The target is the MAT1 centre domain-containing protein from Eubacteriales, named for the Cdk-activating kinase assembly factor: MCLKQKGRETLQGNVIDSWEERLRLTLDHFRNENMADFRKNSEAYRRLVREEEEAYAKLDTLNLTEEQREIIEEAFEAQSAAEAEYATESYFCGIADCIRFLKYIEGPRGE

Our starting binder is an antibody Fv: VH: EVQLVESGGGLVQPGGSLRLSCAASGFNFEYRTMNWVRQAPGKGLEWVGQIKRIADSYTTHYAESVKGRFTISRDDSKNSLYLQMNSLKTEDTAVYYCARDGPHPTQRLDRWGQGTTVTVSS VL: DIVMTQTPLSLSVTPGQPASISCKSSQSLVDYDEFNGLNWVLQKPGQSPQRLIYEASKRNSGVPDRFSGSGSGTDFTLKISRVEAEDVGVYYCMQVLDGGTFGQGTKLEIK

The predicted pose of the binder on its target:
Amino acid sequence: MCLKQKGRETLQGNVIDSWEERLRLTLDHFRNENMADFRKNSEAYRRLVREEEEAYAKLDTLNLTEEQREIIEEAFEAQSAAEAEYATESYFCGIADCIRFLKYIEGPRGE
Amino acid sequence: EVQLVESGGGLVQPGGSLRLSCAASGFNFEYRTMNWVRQAPGKGLEWVGQIKRIADSYTTHYAESVKGRFTISRDDSKNSLYLQMNSLKTEDTAVYYCARDGPHPTQRLDRWGQGTTVTVSS
Amino acid sequence: DIVMTQTPLSLSVTPGQPASISCKSSQSLVDYDEFNGLNWVLQKPGQSPQRLIYEASKRNSGVPDRFSGSGSGTDFTLKISRVEAEDVGVYYCMQVLDGGTFGQGTKLEIK
Repeated sequence: MCLKQKGRETLQGNVIDSWEERLRLTLDHFRNENMADFRKNSEAYRRLVREEEEAYAKLDTLNLTEEQREIIEEAFEAQSAAEAEYATESYFCGIADCIRFLKYIEGPRGE
Repeated sequence: EVQLVESGGGLVQPGGSLRLSCAASGFNFEYRTMNWVRQAPGKGLEWVGQIKRIADSYTTHYAESVKGRFTISRDDSKNSLYLQMNSLKTEDTAVYYCARDGPHPTQRLDRWGQGTTVTVSS
Repeated sequence: DIVMTQTPLSLSVTPGQPASISCKSSQSLVDYDEFNGLNWVLQKPGQSPQRLIYEASKRNSGVPDRFSGSGSGTDFTLKISRVEAEDVGVYYCMQVLDGGTFGQGTKLEIK
């Protein structure tokens, strides 16, 4: 994990681990707020959501048993969970890359 | 088969505390938003609150009538949902149901448990 | 806060006749993805509630086609084209746009 690898090798003391966890939770909150804005305002995203819902609604036109529908829904949930995990890590990797880039520009003590 | 079984109901005095549990089976509990809904004797249904899945950071929301007094939590390793009720009032007397959300945001409350009864009286 | 108002609160119907239940919300239930955040729930005597309709008009698997939901925005209707003895119970509409709110319920009885 991007932030964990850097934190462990460069940190001292136990408080840093607590602060790192607190930082990740805070940044995750900001990510959720920002992505809510994206979902509201992106026409491309909204079109894809409508297309997904229309495709999903076609399950109601089949004569699926309760068991068959549950199996299909579990497959969708598993894929959605994997996508959410990827999105979360991608966000934190972006933050880590930004921090690394800023340190590189500043050099040893901010030229 | 999807099953939701509530437990932990009972008689408690006003101001007391009680913790309800809901045991889930037959589906991947970790991937579903879970809810509590209650029904006072002779009254209609009232949504109490929800806790989202780990992929949505376990975010919780509560009905105004219970904010600050009730806490919803979950333990995905035990396939269990919890409702911690503090500062109980007589108006909290109800049958409490746990309920699962469907896979899409508009598909709320697609499975319900049998309910557990909480009675708050002196 | 979204207020849900059902009419009528009680309905007595002869078997084989239609029934209609109205649900009105204090604000539009259409979300950013253009879905109506309204469900219909039935609680039969002595039983747990069960969802009948989601997204205002989509029937759950196993719900007979004599049940139909309609409406958008603030005005919604549940219709039963031919009431049967097994349809007795209390019908609730529920907004699911922001947390959740149930209407008062409509008790359906056989005359």

The site is helical and largely acidic. Target Glu66, Glu70, Glu73, Glu74 and Glu77 line one stretch, beside a patch formed by Glu52, Glu53, Tyr56 and Phe76. Antibody residues always carry the label heavy or light, all others belong to the target, and numbering runs sequentially along each chain. Every structure and outcome here comes from computational prediction, and none is measured. Each design is built on the best so far, the incumbent, and compared with it.

We begin with arginine in place of heavy Tyr31, glutamate in place of heavy Lys52 and lysine in place of heavy Arg53. The tyrosine rests on target Glu77, Ala78 and Ala81, heavy Lys52 has no lasting contact, and heavy Arg53 makes a salt bridge to Glu77 and a hydrogen bond to Ser80. The predicted effect is neutral. Heavy Arg31 covers the same surface, heavy Lys53 loses both bonds, and gains elsewhere may compensate.

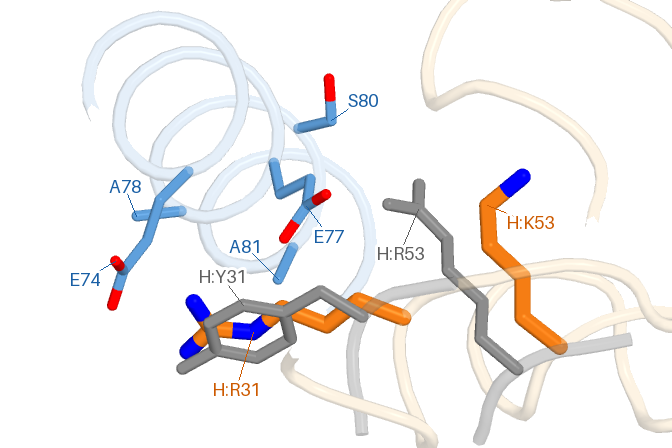
Arginine at heavy 31 and lysine at heavy 53, near target Glu77, Ser80 and Ala81, with old side chains gray, new ones orange and target residues blue. Dashes in these pictures mark polar contacts in a single prediction; the description keeps to bonds found in a majority of the models.

Next come histidine in place of heavy Asn28, threonine in place of heavy Ala55 and aspartate in place of light Ser61. The asparagine has a backbone hydrogen bond with target Glu74, while the others only graze the target. This design scores below the incumbent. It has no reliable pose, so contacts cannot tell us why.

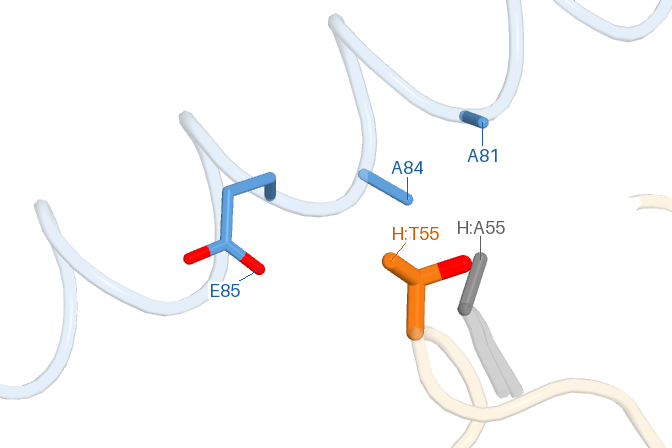
Threonine at heavy 55, with target Ala81, Ala84 and Glu85.

Now take glutamate in place of heavy Gly102, tyrosine in place of heavy Arg111 and histidine in place of light Glu55. The glycine skims target Glu77, the arginine pairs with Glu66 and Glu70, and light Glu55 sits near the similarly charged Glu53. The predicted effect is strongly negative. The pose is uncertain, but removing positive charge and adding negative charge beside the acidic stretch is a plausible cause.

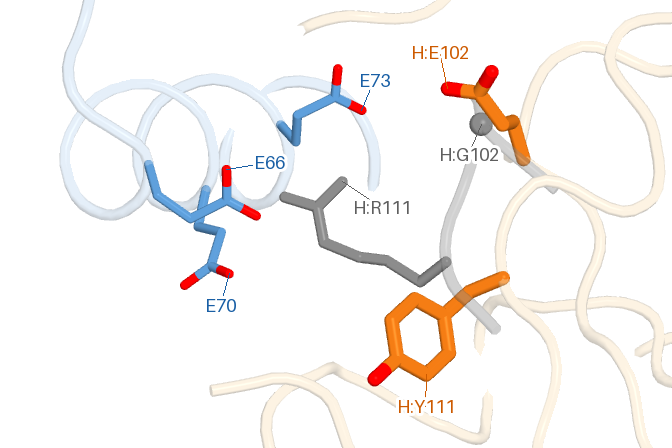
Tyrosine at heavy 111 and glutamate at heavy 102, with target Glu66, Glu70 and Glu73.

Consider serine in place of light Tyr32, which lies against target Lys40 and has a backbone hydrogen bond with Arg46. The design scores about level with the incumbent. Serine hardly reaches either residue, and the salt bridge from light Glu34 to target Arg50 disappears, suggesting that this edge contributes little.

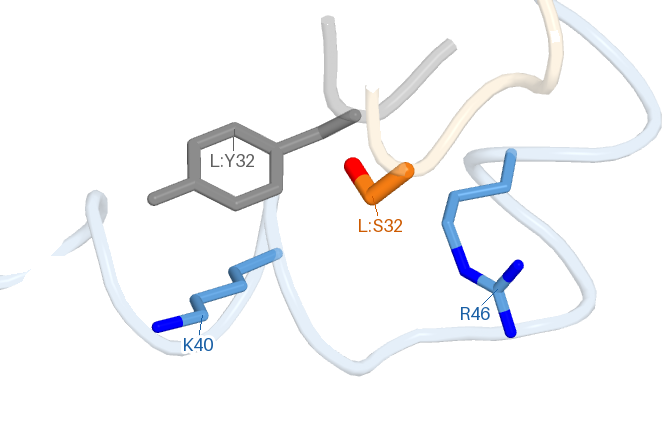
Serine at light 32, with target Lys40 and Arg46.

Another design puts glycine in place of heavy Ala55, serine in place of heavy Arg100 and glycine in place of heavy Arg111. The alanine brushes target Ala81 and Ala84. Both arginines pair with Glu70, and heavy Arg111 also with Glu66. This is predicted to weaken binding greatly. No dependable pose emerges, probably because those charge pairs are gone.

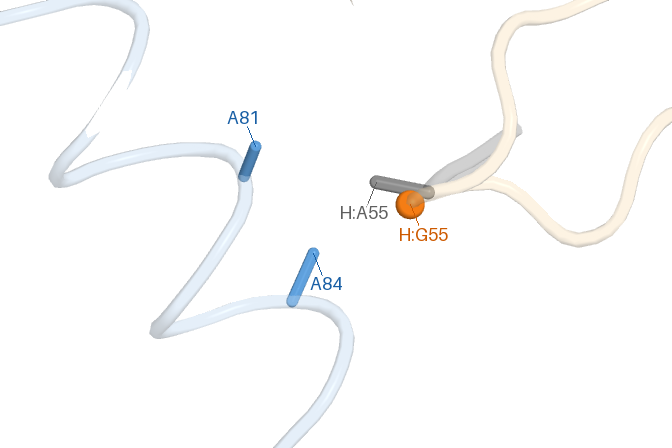
Glycine at heavy 55, with target Ala81 and Ala84.

What about methionine in place of heavy His104? This CDR-H3 histidine lies against target Glu52, Glu53 and Tyr56, hydrogen bonding to Glu53. The predicted effect is positive, and the design becomes the incumbent. Methionine keeps those neighbours without the hydrogen bond, so a flexible, nonpolar chain may fit better against the tyrosine ring and the glutamates' carbon atoms.

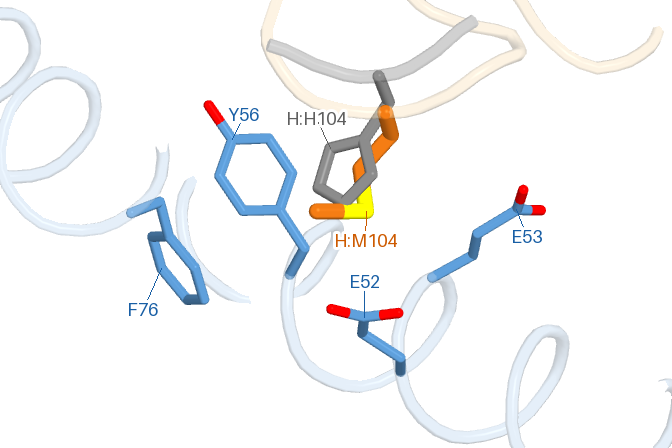
Methionine at heavy 104, with target Glu52, Glu53, Tyr56 and Phe76.

On that background we have histidine in place of heavy Gly102, lysine in place of light Arg59 and aspartate in place of light Asn60. The glycine just reaches target Glu77, and both light residues graze Asp60. The result scores far below the incumbent, with no trustworthy pose. Crowding in CDR-H3 or repulsion from target Asp60 could be responsible.

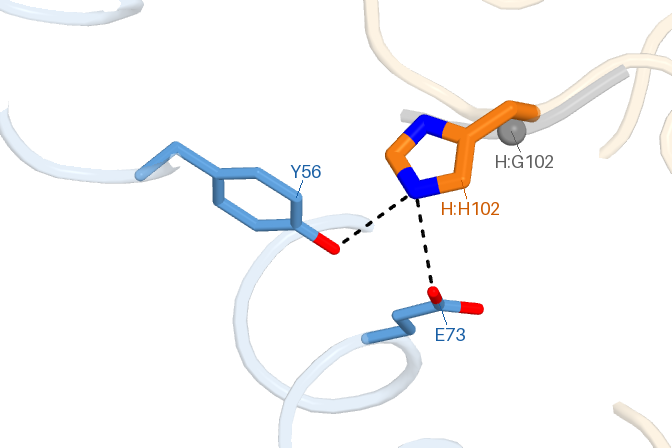
Histidine at heavy 102, with target Tyr56 and Glu73.

Histidine in place of heavy Gly102 now comes with asparagine in place of heavy Arg53 and tryptophan in place of light Glu34. The arginine bonds to target Glu77 and Ser80, and the glutamate scarcely meets Arg50. The predicted loss is large, and the pose is unresolved. Every design replacing this glycine fares badly, which suggests limited room, though none changes it alone.

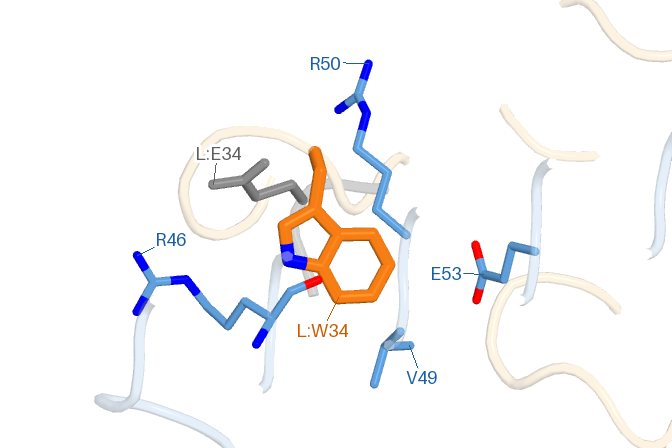
Tryptophan at light 34, with target Arg46, Val49, Arg50 and Glu53.

We turn to arginine in place of heavy Asp110, glutamine in place of light Tyr32 and alanine in place of light Tyr54. The aspartate faces the like charge of target Glu73, light Tyr32 touches Lys40 and Arg46, and light Tyr54 hydrogen bonds to Asp60. Predicted binding is essentially unchanged, so the incumbent stays. Heavy Arg110 pairs with Glu66 and Glu73, but nearby Arg69 and the lost tyrosine contacts may cancel that gain.

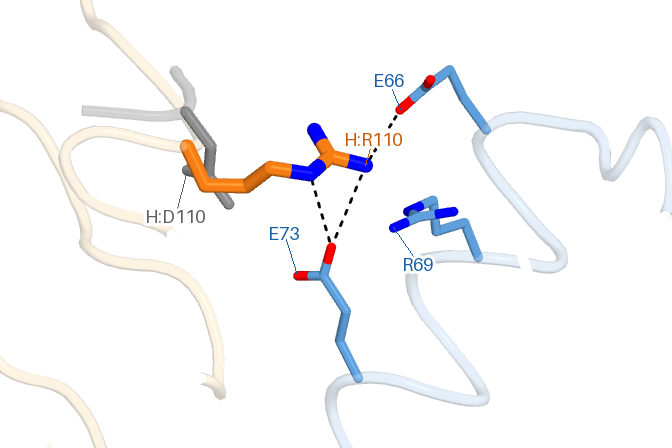
Arginine at heavy 110, with target Glu66, Arg69 and Glu73.

Now consider isoleucine in place of heavy Pro103, which nestles against target Tyr56, Glu73 and Glu77. This substitution is predicted to weaken binding. Isoleucine adds Phe76 to those contacts, but CDR-H1 loses interactions with Glu70, Glu74 and Ala78. Proline's compact, rigid ring may help neighbouring loops seat together.

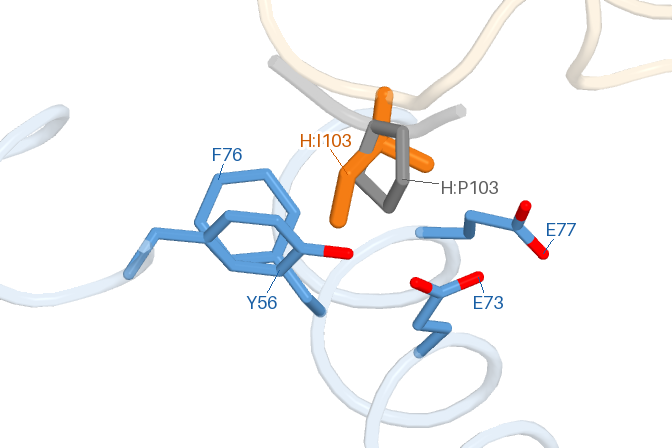
Isoleucine at heavy 103, with target Tyr56, Glu73, Phe76 and Glu77.

Valine in place of that same heavy Pro103 comes with valine in place of heavy Asn28 and proline in place of heavy Arg100. The asparagine has its backbone bond with target Glu74, and the arginine pairs with Glu70 and Glu73. The design scores far below the incumbent and cannot be placed confidently. Lost charge and a reshaped CDR-H3 are both plausible reasons.

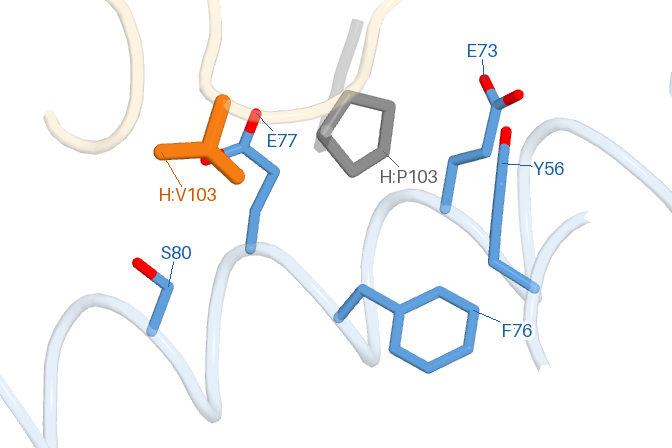
Valine at heavy 103, with target Tyr56, Glu73, Phe76 and Glu77.

Then we have methionine in place of light Phe35, phenylalanine in place of light Tyr54 and serine in place of light Asn60. Light Phe35 leans on target Arg50 and Glu53, while the tyrosine hydrogen bonds to Asp60 and the asparagine grazes it. The predicted effect is negative. Methionine retains only Glu53, and the other new residues lose steady contact. Thinner packing and the missing hydroxyl may both matter.

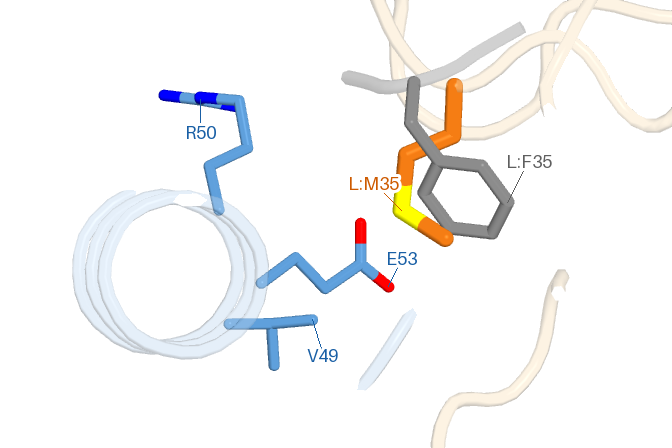
Methionine at light 35, with target Val49, Arg50 and Glu53.

Next are arginine in place of heavy Met104, tyrosine in place of heavy Pro105 and leucine in place of light Asp33. Methionine covers target Glu52, Glu53 and Tyr56, while the others make only glancing contact. The design roughly ties with the incumbent, which stays. Arginine keeps the packing and pairs with both glutamates, tyrosine meets Glu53, and leucine meets Arg46 and Val49. Heavy Arg100 loses its bridge to Glu73, perhaps offsetting these gains.

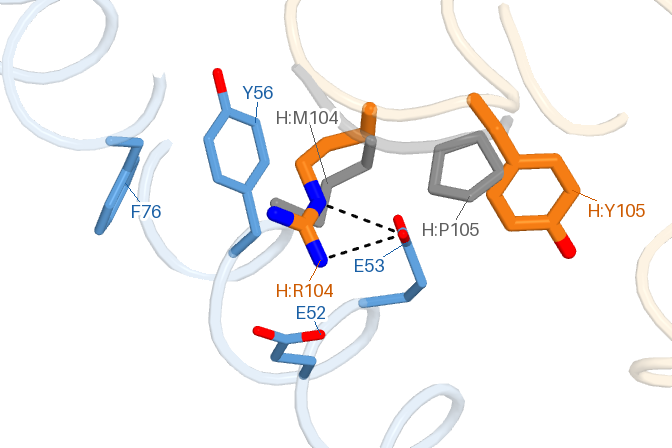
Arginine at heavy 104 and tyrosine at heavy 105, with target Glu52, Glu53 and Tyr56.

Take threonine in place of heavy Asn28, lysine in place of heavy Arg53 and arginine in place of light Gly37. The asparagine bonds with target Glu74, heavy Arg53 engages Glu77 and Ser80, and the glycine has no regular partner. This scores above the incumbent and replaces it. Threonine keeps the backbone bond and adds another hydrogen bond to Glu74, lysine holds Glu77, and light Arg37 makes no steady contact. The added bond may help, but no substitution can take sole credit.

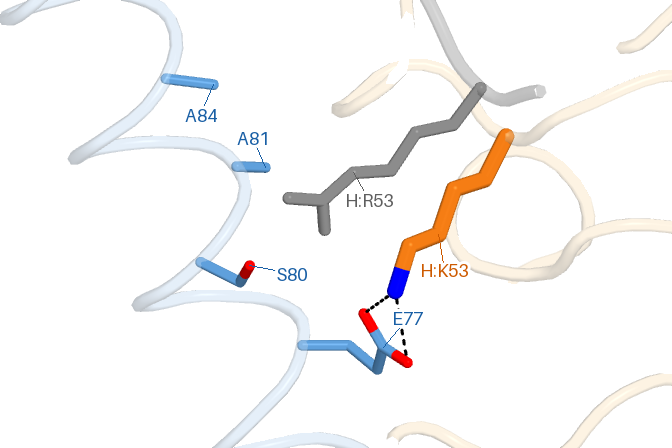
Lysine at heavy 53, with target Glu77, Ser80, Ala81 and Ala84.

Now comes histidine in place of heavy Lys53, the partner of target Glu77. The predicted effect is negative. Histidine loses touch with the target, although heavy Arg32 picks up a bridge to Glu77. Being shorter and mostly uncharged, histidine is probably a poor stand-in for lysine on this background.

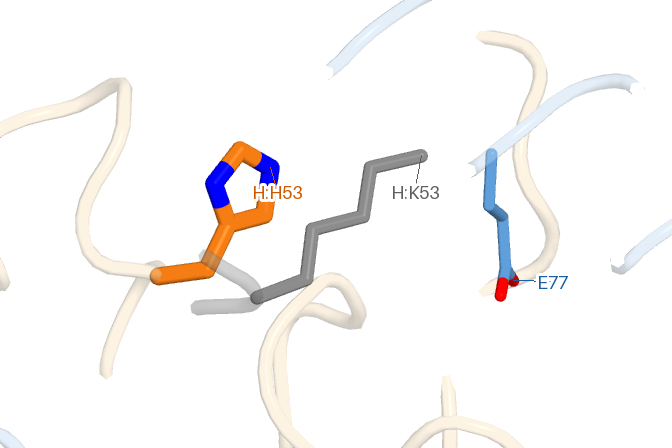
Histidine at heavy 53, with target Glu77.

Consider arginine in place of heavy Ile54, proline in place of light Asp33 and serine in place of light Arg59. The isoleucine skims target Ala81, the aspartate rests on Val49, and light Arg59 grazes Asp60. This is predicted to strengthen binding, and it becomes the incumbent. Heavy Arg54 forms salt bridges with Glu21 and Glu85 despite nearby Arg24, and heavy Tyr58 settles against Leu25. The new light residues make little contact, so the wider heavy-chain footprint is a likely, though unisolated, cause.

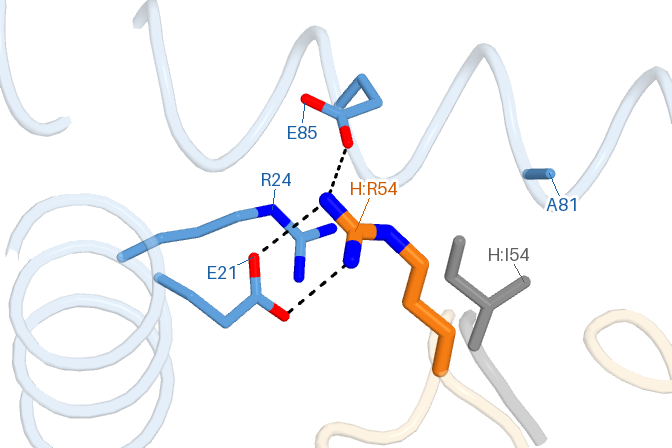
Arginine at heavy 54, with target Glu21, Arg24, Ala81 and Glu85.

That design is the best of the series, scoring far above the start with a confidently predicted interface. It carries heavy Thr28, heavy Lys53, heavy Arg54 and heavy Met104, with light Pro33, light Arg37 and light Ser59: VH: EVQLVESGGGLVQPGGSLRLSCAASGFTFEYRTMNWVRQAPGKGLEWVGQIKKRADSYTTHYAESVKGRFTISRDDSKNSLYLQMNSLKTEDTAVYYCARDGPMPTQRLDRWGQGTTVTVSS VL: DIVMTQTPLSLSVTPGQPASISCKSSQSLVDYPEFNRLNWVLQKPGQSPQRLIYEASKSNSGVPDRFSGSGSGTDFTLKISRVEAEDVGVYYCMQVLDGGTFGQGTKLEIK

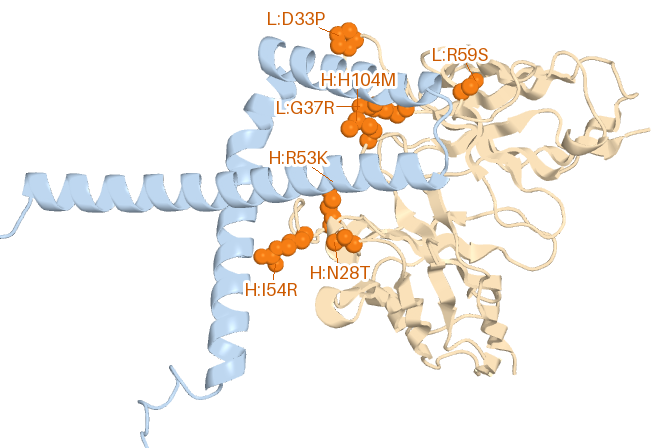
The whole complex, with the target pale blue, the binder pale orange and side chains that differ from the start as orange spheres.

So what does this target want? The predictions favor positive side chains facing its glutamates: arginines at heavy 32, 100 and 111 around Glu70 and Glu73, lysine or arginine at heavy 53 for Glu77, and probably arginine at heavy 54 for Glu21 and Glu85. Against target Tyr56 and Phe76, they favor proline at heavy 103 and a long, flexible chain such as methionine at heavy 104. The best model also has aromatic packing from heavy Tyr31 and light Phe35, hydrogen bonds from heavy Thr28 to Glu74 and light Tyr54 to Asp60, and a salt bridge from light Arg37 to Glu53.

The predictions argue against removing the CDR-H3 arginines, enlarging heavy Gly102, or putting a branched side chain at heavy 103 or histidine at heavy 53, though the first two cautions rest on combined substitutions. Extra contacts seem most useful when the charge pairs along the acidic stretch remain largely intact.